# Mutating a minibinder against 2-iminobutanoate/2-iminopropanoate deaminase

The starting design is a 63-residue minibinder that lays two helices against a mostly helical face of its target, 2-iminobutanoate/2-iminopropanoate deaminase from Alphaproteobacteria. All structures and binding outcomes here are computed predictions, and none comes from an experiment.

Target sequence: MVKLHTPNSIAAPASRYSHGAEAGPNARWLHISGQVGTNPDGSIADGIEAQIHRVWQNTLAVLEEAGMGVTDIVKVNTLLMDRAHLAMMREIRDSYLGDHPAASTLFVVAGLAHPDWLIEMETIAATEA

Starting binder sequence: NEFDKLSRKEKKKVLTLIYVAIYDAIVAGLRELKKNPGDEENKKRIAILREMKEEVSEALLAI

Structure prediction before any mutation:
């Protein structure tokens, strides 16, 4: 089970995440390649809101294949093209994560590999072996 | 119905919660299937849940 850490000796997180996420001993690890807002047919979902939802659904599909749940997420690294999308990204992220505020890093980036990708998200998960 | 009266933002939140709940049920079913690999009723339940999850996803992304 992933253990979450938020020491009171440093500033509280700016949104719903933890300062640390610790995998248990003998963990079985899953590194999920960066997911983008593509539909199952390979087309790019239309607009930032649909792309954020698809990123999460694609991530959950990889977790599902590995037999892992949302509470096995250790960390998400989020790359956004536009700072204006931050509030929506956080709201949607929180709806998928529920009561599991995993570790999180967010970057506003100069570009992603395709000009129509508005978000990319890399996820690291771990569960008991 | 009550769902039709919700705002677009509220509808998306409700559909997301339903999506995650279905996902959690699928994962629980897969873990049980690992313990009992020949449970055909569980396999059928998981298949239905996957179909429901896709229907919810389509509804969520269409609004």
């Amino acid at each position: 089970m992933v253990k979450l850490h938020t020491p009171n000796s440093i500033a509280a997180p700016a949104s719903r995440y933890s300062h640390g996420a610790e995998a248990g001993p003998n963990a079985r690890w899953l590194h999920i390649s960066g997911q983008v807002g593509t539909n199952p047919d390979g087309s790019i979902a239309d607009g930032i809101e649909a792309q954020i939802h698809r990123v999460w659904q694609n991530t959950l599909a990889v977790l599902e294949e590995a037999g892992m749940g949302v509470t096995d997420i250790v960390k998400v690294n989020t790359l956004l093209m536009d700072r204006a999308h931050l509030a929506m990204m956080r709201e949607i992220r929180d709806s998928y994560l529920g009561d599991h505020p995993a570790a999180s890093t967010l970057f506003v980036v100069a570009g992603l590999a395709h000009p129509d990708w508005l978000i990319e998200m890399e996820t690291i998960a771990a569960t008991e072996a | 119905n009550e769902f039709d009266k919700l705002s677009r933002k509220e509808k998306k939140k409700v559909l997301t919660l339903i999506y995650v709940a279905i996902y959690d049920a699928i994962v629980a079913g897969l873990r049980e299937l690992k313990k009992n690999p020949g449970d055909e009723e569980n396999k059928k339940r998981i298949a239905i849940l996957r179909e429901m999850k896709e229907e919810v996803s389509e509804a969520l992304l269409a609004i």

The binder's first helix runs from the target's E49 and E91, past Y96 and L60, to the loop at G67, M68 and G69. Its second helix meets the target's E64, Q57, H53 and A50. Each trial makes one mutation in the reference, the best design so far, and is compared with it.

## Y to H at position 19

What does Y to H at binder position 19 do? Predicted affinity is lower. Tyrosine, on the first helix, packs against the target's Q57, L60 and Y96, while the smaller, more polar histidine keeps only Q57. The lost hydrophobic contact probably matters.

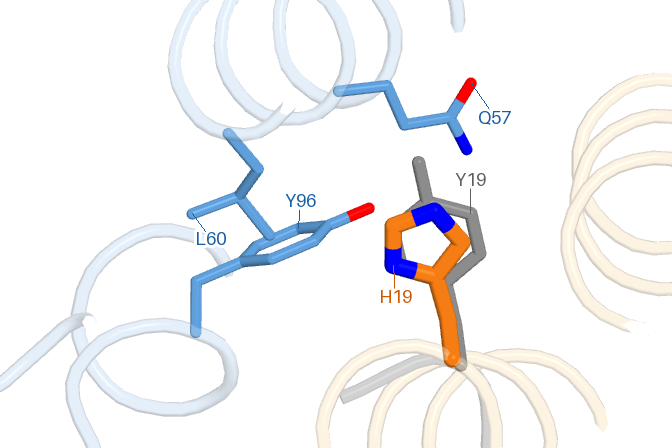
Y to H at position 19, with the old side chain gray, the new one orange and target residues Q57, L60 and Y96 blue. In every panel, a dashed line is a polar contact in that particular model; the text follows the consensus of the predictions, so the two can differ.

## Y to F at position 23

How does Y to F at position 23 fare? It ranks better and becomes the reference. This first-helix ring loses its hydrogen bond to the target's M68 backbone, keeps L60, E64, G69 and V70, and adds L63. A largely nonpolar site may suit a ring with no hydroxyl to bury.

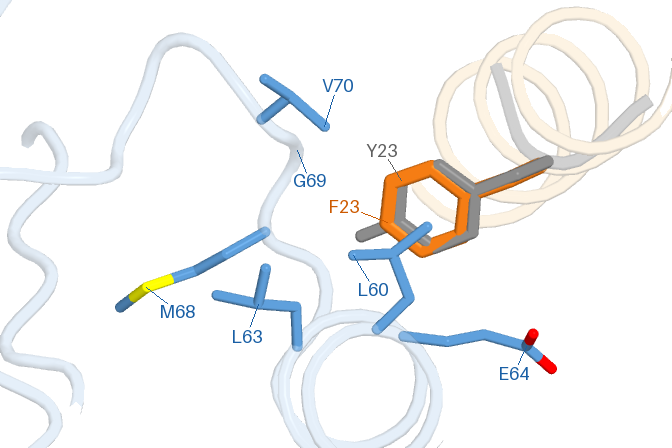
Y to F at position 23, with target L60, L63, E64, M68, G69 and V70.

## K to S at position 9

Does K to S at position 9 change the prediction? The ranking is about the same, so the reference stands. Lysine, early in the first helix, forms a salt bridge with the target's E91, which serine only grazes. That bridge seems to contribute little.

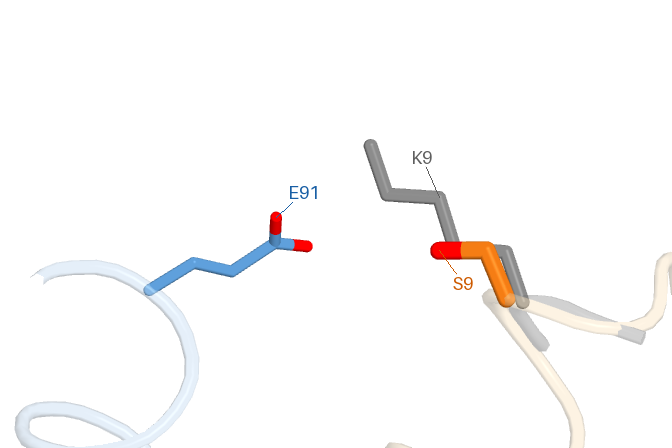
K to S at position 9, beside target E91.

## L to Y at position 30

What follows from L to Y at position 30? The design is inferior by the score. Both side chains rest on the target's E64 from late in the first helix, and the binder's V27 now touches E64 too. These contacts do not explain the decline.

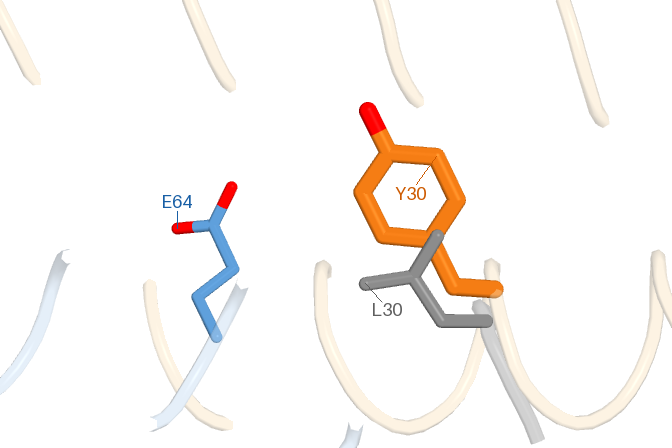
L to Y at position 30, beside target E64.

## R to H at position 50

Where does R to H at position 50 leave the design? Predicted affinity is essentially unchanged, and arginine stays. Its salt bridge from the second helix to the target's E64 gives way to a hydrogen bond and packing with the same residue, apparently a fair exchange.

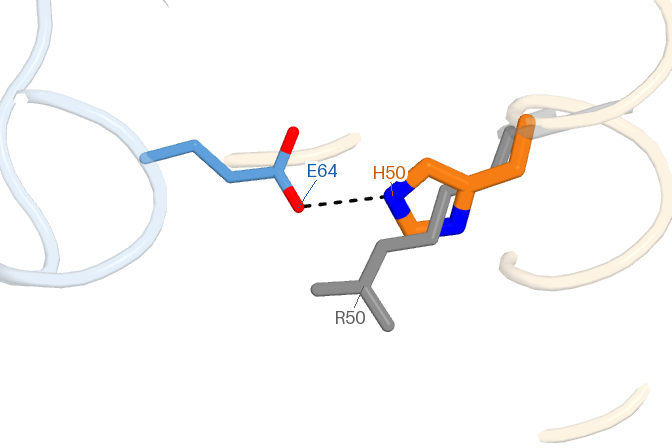
R to H at position 50, beside target E64.

## Y to Q at position 19

How does Y to Q at position 19 compare? It ranks worse. Glutamine packs against and hydrogen-bonds to the target's Q57 and Y96, but loses tyrosine's contact with L60. The binder's E58 also gains a salt bridge to the target's R54. Added polar contacts do not appear to replace the ring.

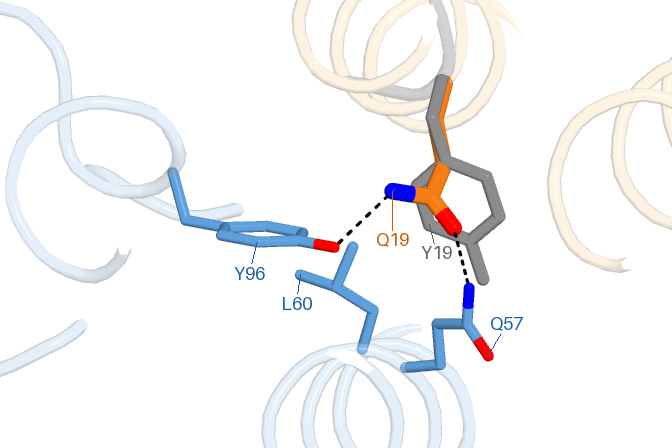
Y to Q at position 19, with target Q57, L60 and Y96.

## I to Y at position 26

What is the effect of I to Y at position 26? Predicted affinity is far lower. Either residue packs from the first helix against the target's E64, but with tyrosine the binder's R50 loses its bridge to E64. The binder's F23 and L61 also leave the target's L63 and A50, respectively. The bulky ring may unsettle both helices.

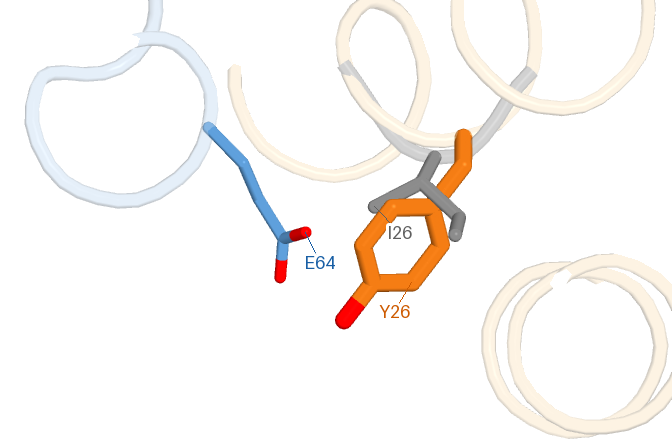
I to Y at position 26, beside target E64.

## F to W at position 23

What happens with F to W at position 23? The design is less likely to bind, by the model. Tryptophan keeps phenylalanine's partners and adds hydrogen bonds to the target's E64 and L60 backbone. However, the binder's I26 and K53 lose E64, and its V27 loses the target's M68, suggesting that the larger ring displaces its neighbors.

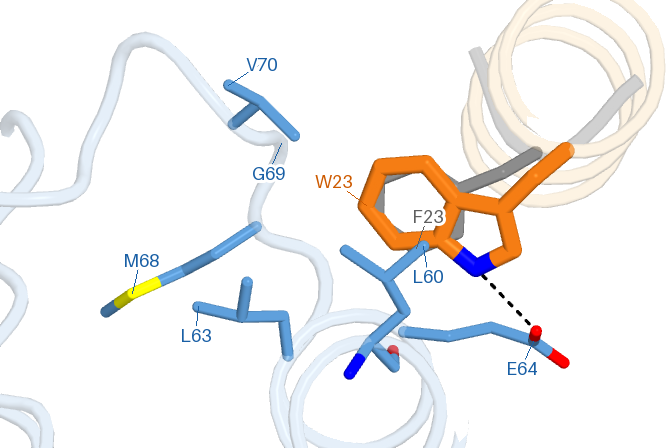
F to W at position 23, with target L60, L63, E64, M68, G69 and V70.

## Y to N at position 19

How does the model judge Y to N at position 19? The mutation is predicted to impair binding. Asparagine hydrogen-bonds to the target's Q57 but gives up tyrosine's packing on Q57, L60 and Y96, and the binder's K53 switches from E64 to Q57. It is probably too short and polar for this patch.

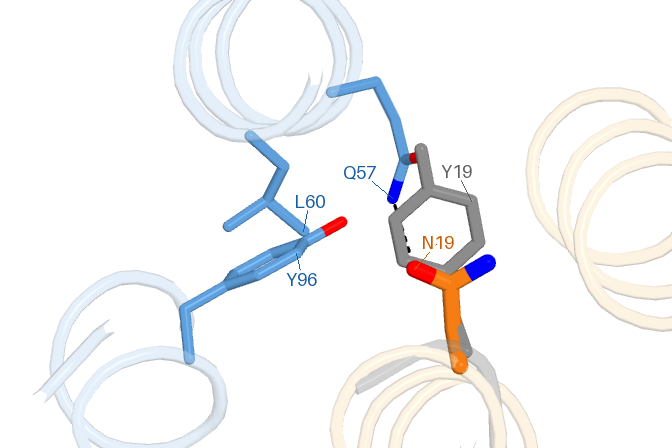
Y to N at position 19, with target Q57, L60 and Y96.

## V to L at position 20

What comes of V to L at position 20? It ranks worse. Leucine packs from the first helix against the target's Y96, just as valine does, so the contacts offer no clear cause. Its longer shape may fit less well.

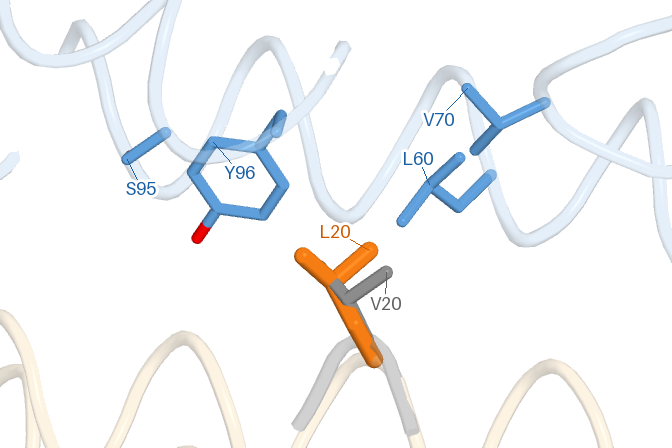
V to L at position 20, with target L60, V70, S95 and Y96.

## K to V at position 12

Does K to V at position 12 shift the ranking? It stays about level, and lysine is retained. This first-helix lysine packs and forms a salt bridge with the target's E49, whereas valine only brushes E49 and H53. The binder's T16 gains contact with H53, which might offset the loss.

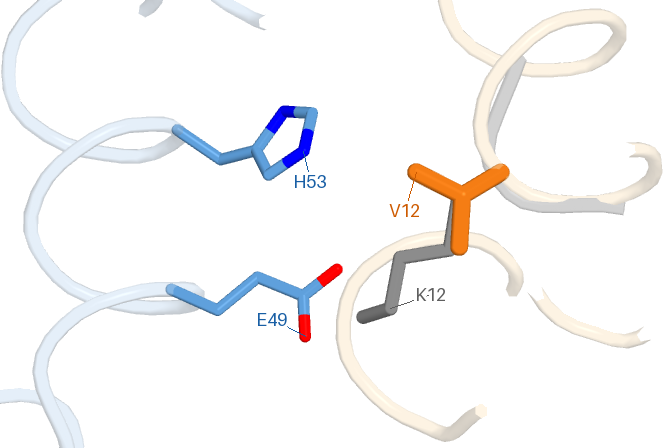
K to V at position 12, with target E49 and H53.

## V to A at position 20

How does V to A at position 20 turn out? Predicted affinity is lower. Alanine loses valine's packing on the target's Y96 and scarcely reaches S95. Since leucine also ranks worse, the site seems to prefer valine's intermediate size.

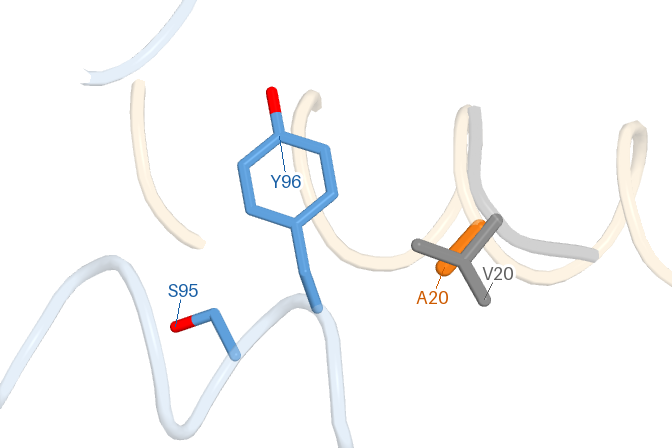
V to A at position 20, with target S95 and Y96.

## Y to F at position 19

What does the model make of Y to F at position 19? The two are comparable by the score, and tyrosine stays. Phenylalanine preserves the packing against the target's Q57, L60 and Y96. This suggests that the six-membered ring does the work and the hydroxyl is dispensable.

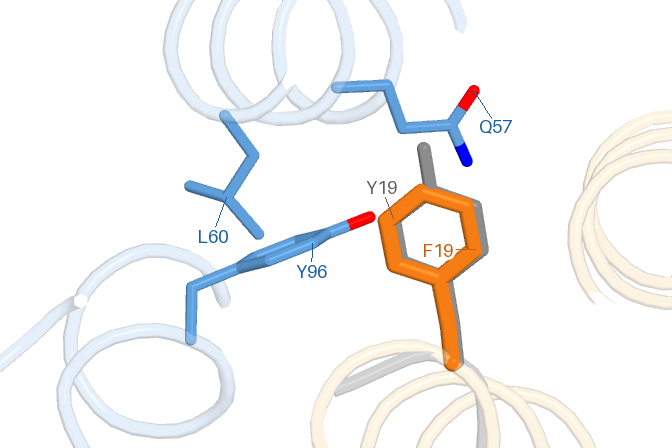
Y to F at position 19, with target Q57, L60 and Y96.

## V to M at position 27

Where does V to M at position 27 rank? It ranks worse. Valine, on the first helix, sits against the target's M68 and G69, while methionine touches E64, G67 and M68. The binder's F23, I26 and R31 lose contacts with the target's L63, E64 and G67 backbone, respectively. The longer side chain may crowd this loop.

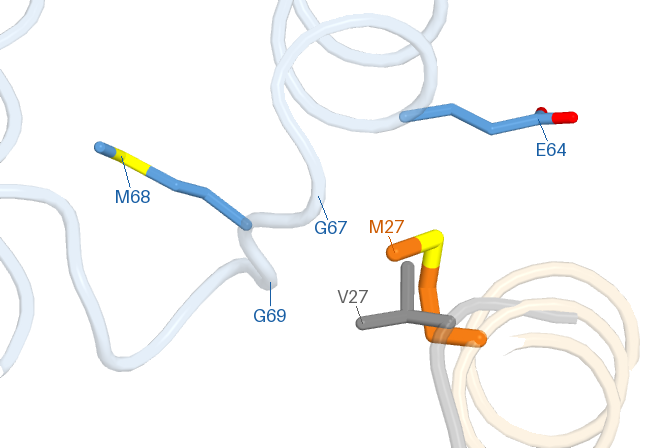
V to M at position 27, with target E64, G67, M68 and G69.

## L to F at position 61

What results from L to F at position 61? The mutation is predicted to improve binding, and it joins F23 in the reference. Leucine, near the end of the second helix, packs only against the target's A50. Phenylalanine also covers H53, R54 and Q57, whose side chains plausibly offer a broad surface for a flat ring.

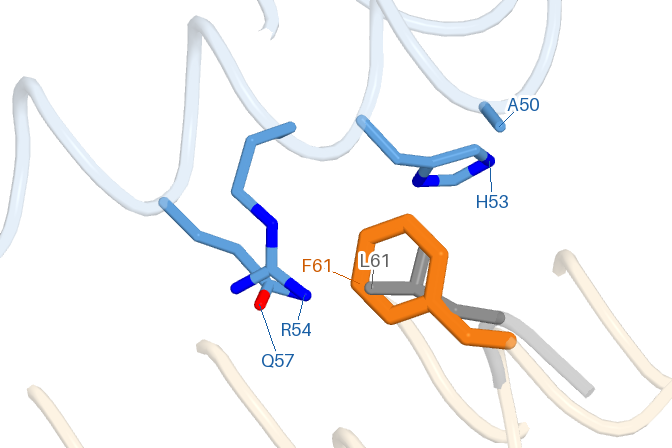
L to F at position 61, with target A50, H53, R54 and Q57.

## F to Q at position 61

How does F to Q at position 61 perform? It is far inferior by the score. Glutamine abandons the ring's packing on the target's A50, H53, R54 and Q57, merely skimming N39 and R54, and the binder's L60 loses H53. Although largely polar, this patch appears to reward nonpolar cover.

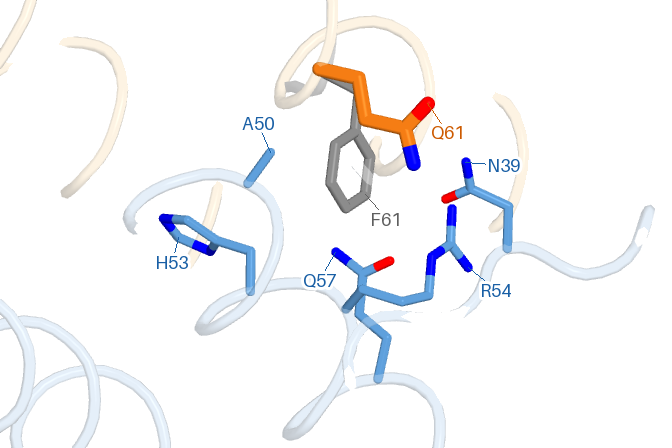
F to Q at position 61, with target N39, A50, H53, R54 and Q57.

## R to S at position 8

What does R to S at position 8 do to predicted affinity? It hardly moves, so the reference is kept. Arginine, early in the first helix, forms a salt bridge with the target's E49, while serine has no lasting target contact. Water likely competes with such a pair at the interface's edge.

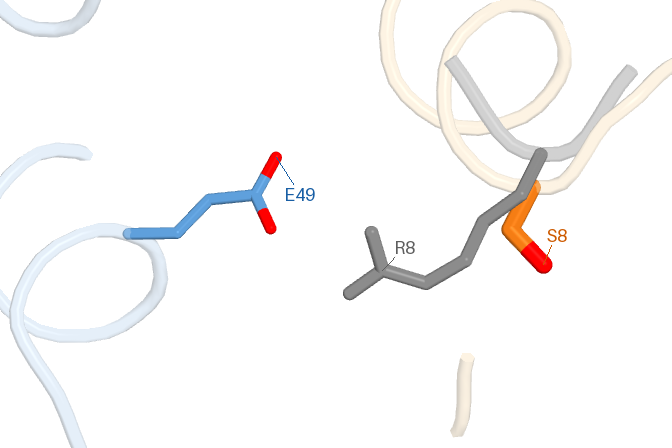
R to S at position 8, beside target E49.

## Y to R at position 19

What is the outcome of Y to R at position 19? The design is much less likely to bind, by the model. Arginine loses the target's Y96 and only glances off Q57 and L60. The binder's V27 and L30 also lose the target's G69 and E64, respectively. A flexible, charged side chain seems poorly suited to the surface tyrosine covers.

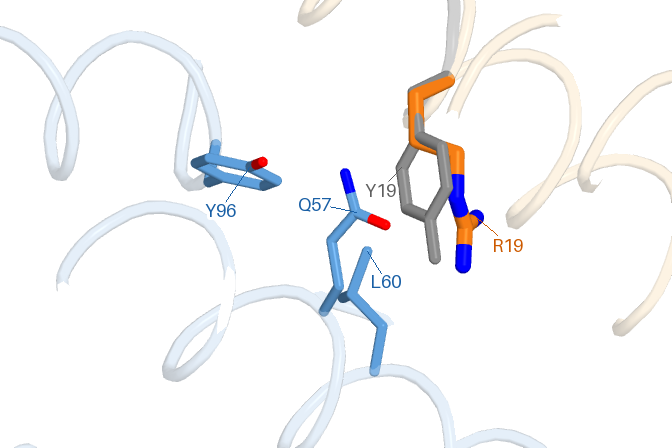
Y to R at position 19, with target Q57, L60 and Y96.

## K to N at position 9

Does K to N at position 9 make a difference? The design ranks much as before, and lysine remains. Asparagine drops the salt bridge to the target's E91 and makes only faint contact with E49. As with serine, the charge appears unnecessary.

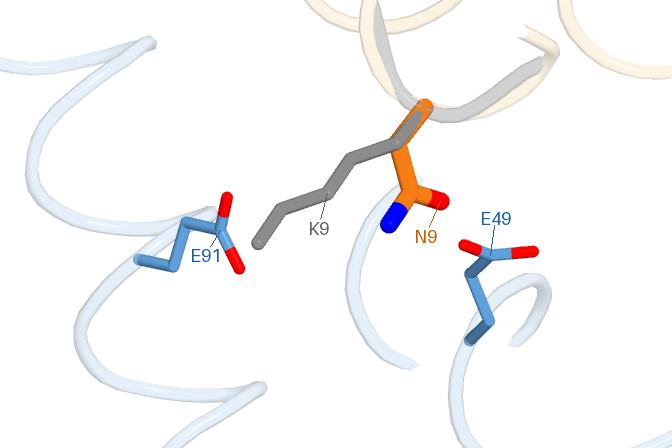
K to N at position 9, with target E49 and E91.

## The final design and what the target wants

The best design carries Y to F at position 23 and L to F at position 61. It ranks far better than the start, and its interface is predicted with confidence.

Final binder sequence: NEFDKLSRKEKKKVLTLIYVAIFDAIVAGLRELKKNPGDEENKKRIAILREMKEEVSEALFAI

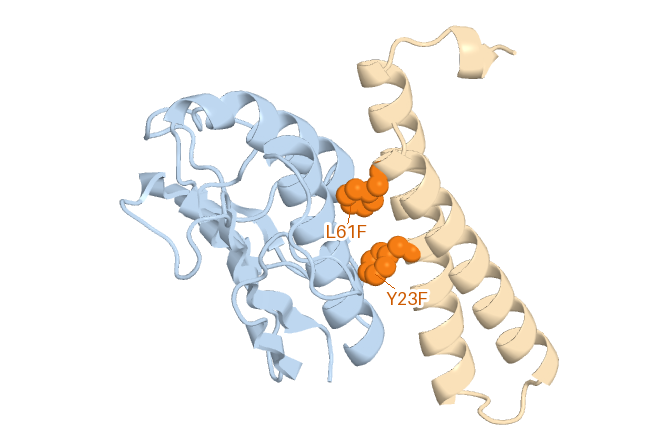
The final complex, with the target pale blue, the binder pale orange and the side chains that differ from the start as orange spheres.

The predictions favor aromatic rings at three binder positions. Position 19 takes tyrosine or phenylalanine against the target's Q57, L60 and Y96. Position 23 does best with phenylalanine among the target's L60, L63, E64, G69 and V70, and so does position 61 across A50, H53, R54 and Q57.

Around these rings, the model prefers the existing aliphatic residues: valine at 20 and 27, isoleucine at 26 and leucine at 30. The salt bridges from binder positions 8, 9 and 12 each appear dispensable when removed singly, and position 50 accepts histidine.

The predictions argue against replacing the ring at 19 or 61 with a polar side chain, a positive charge at 19, shrinking position 20, and extra bulk at 20, 23, 26, 27 or 30. On this surface, they favor well-fitted nonpolar packing over added hydrogen bonds.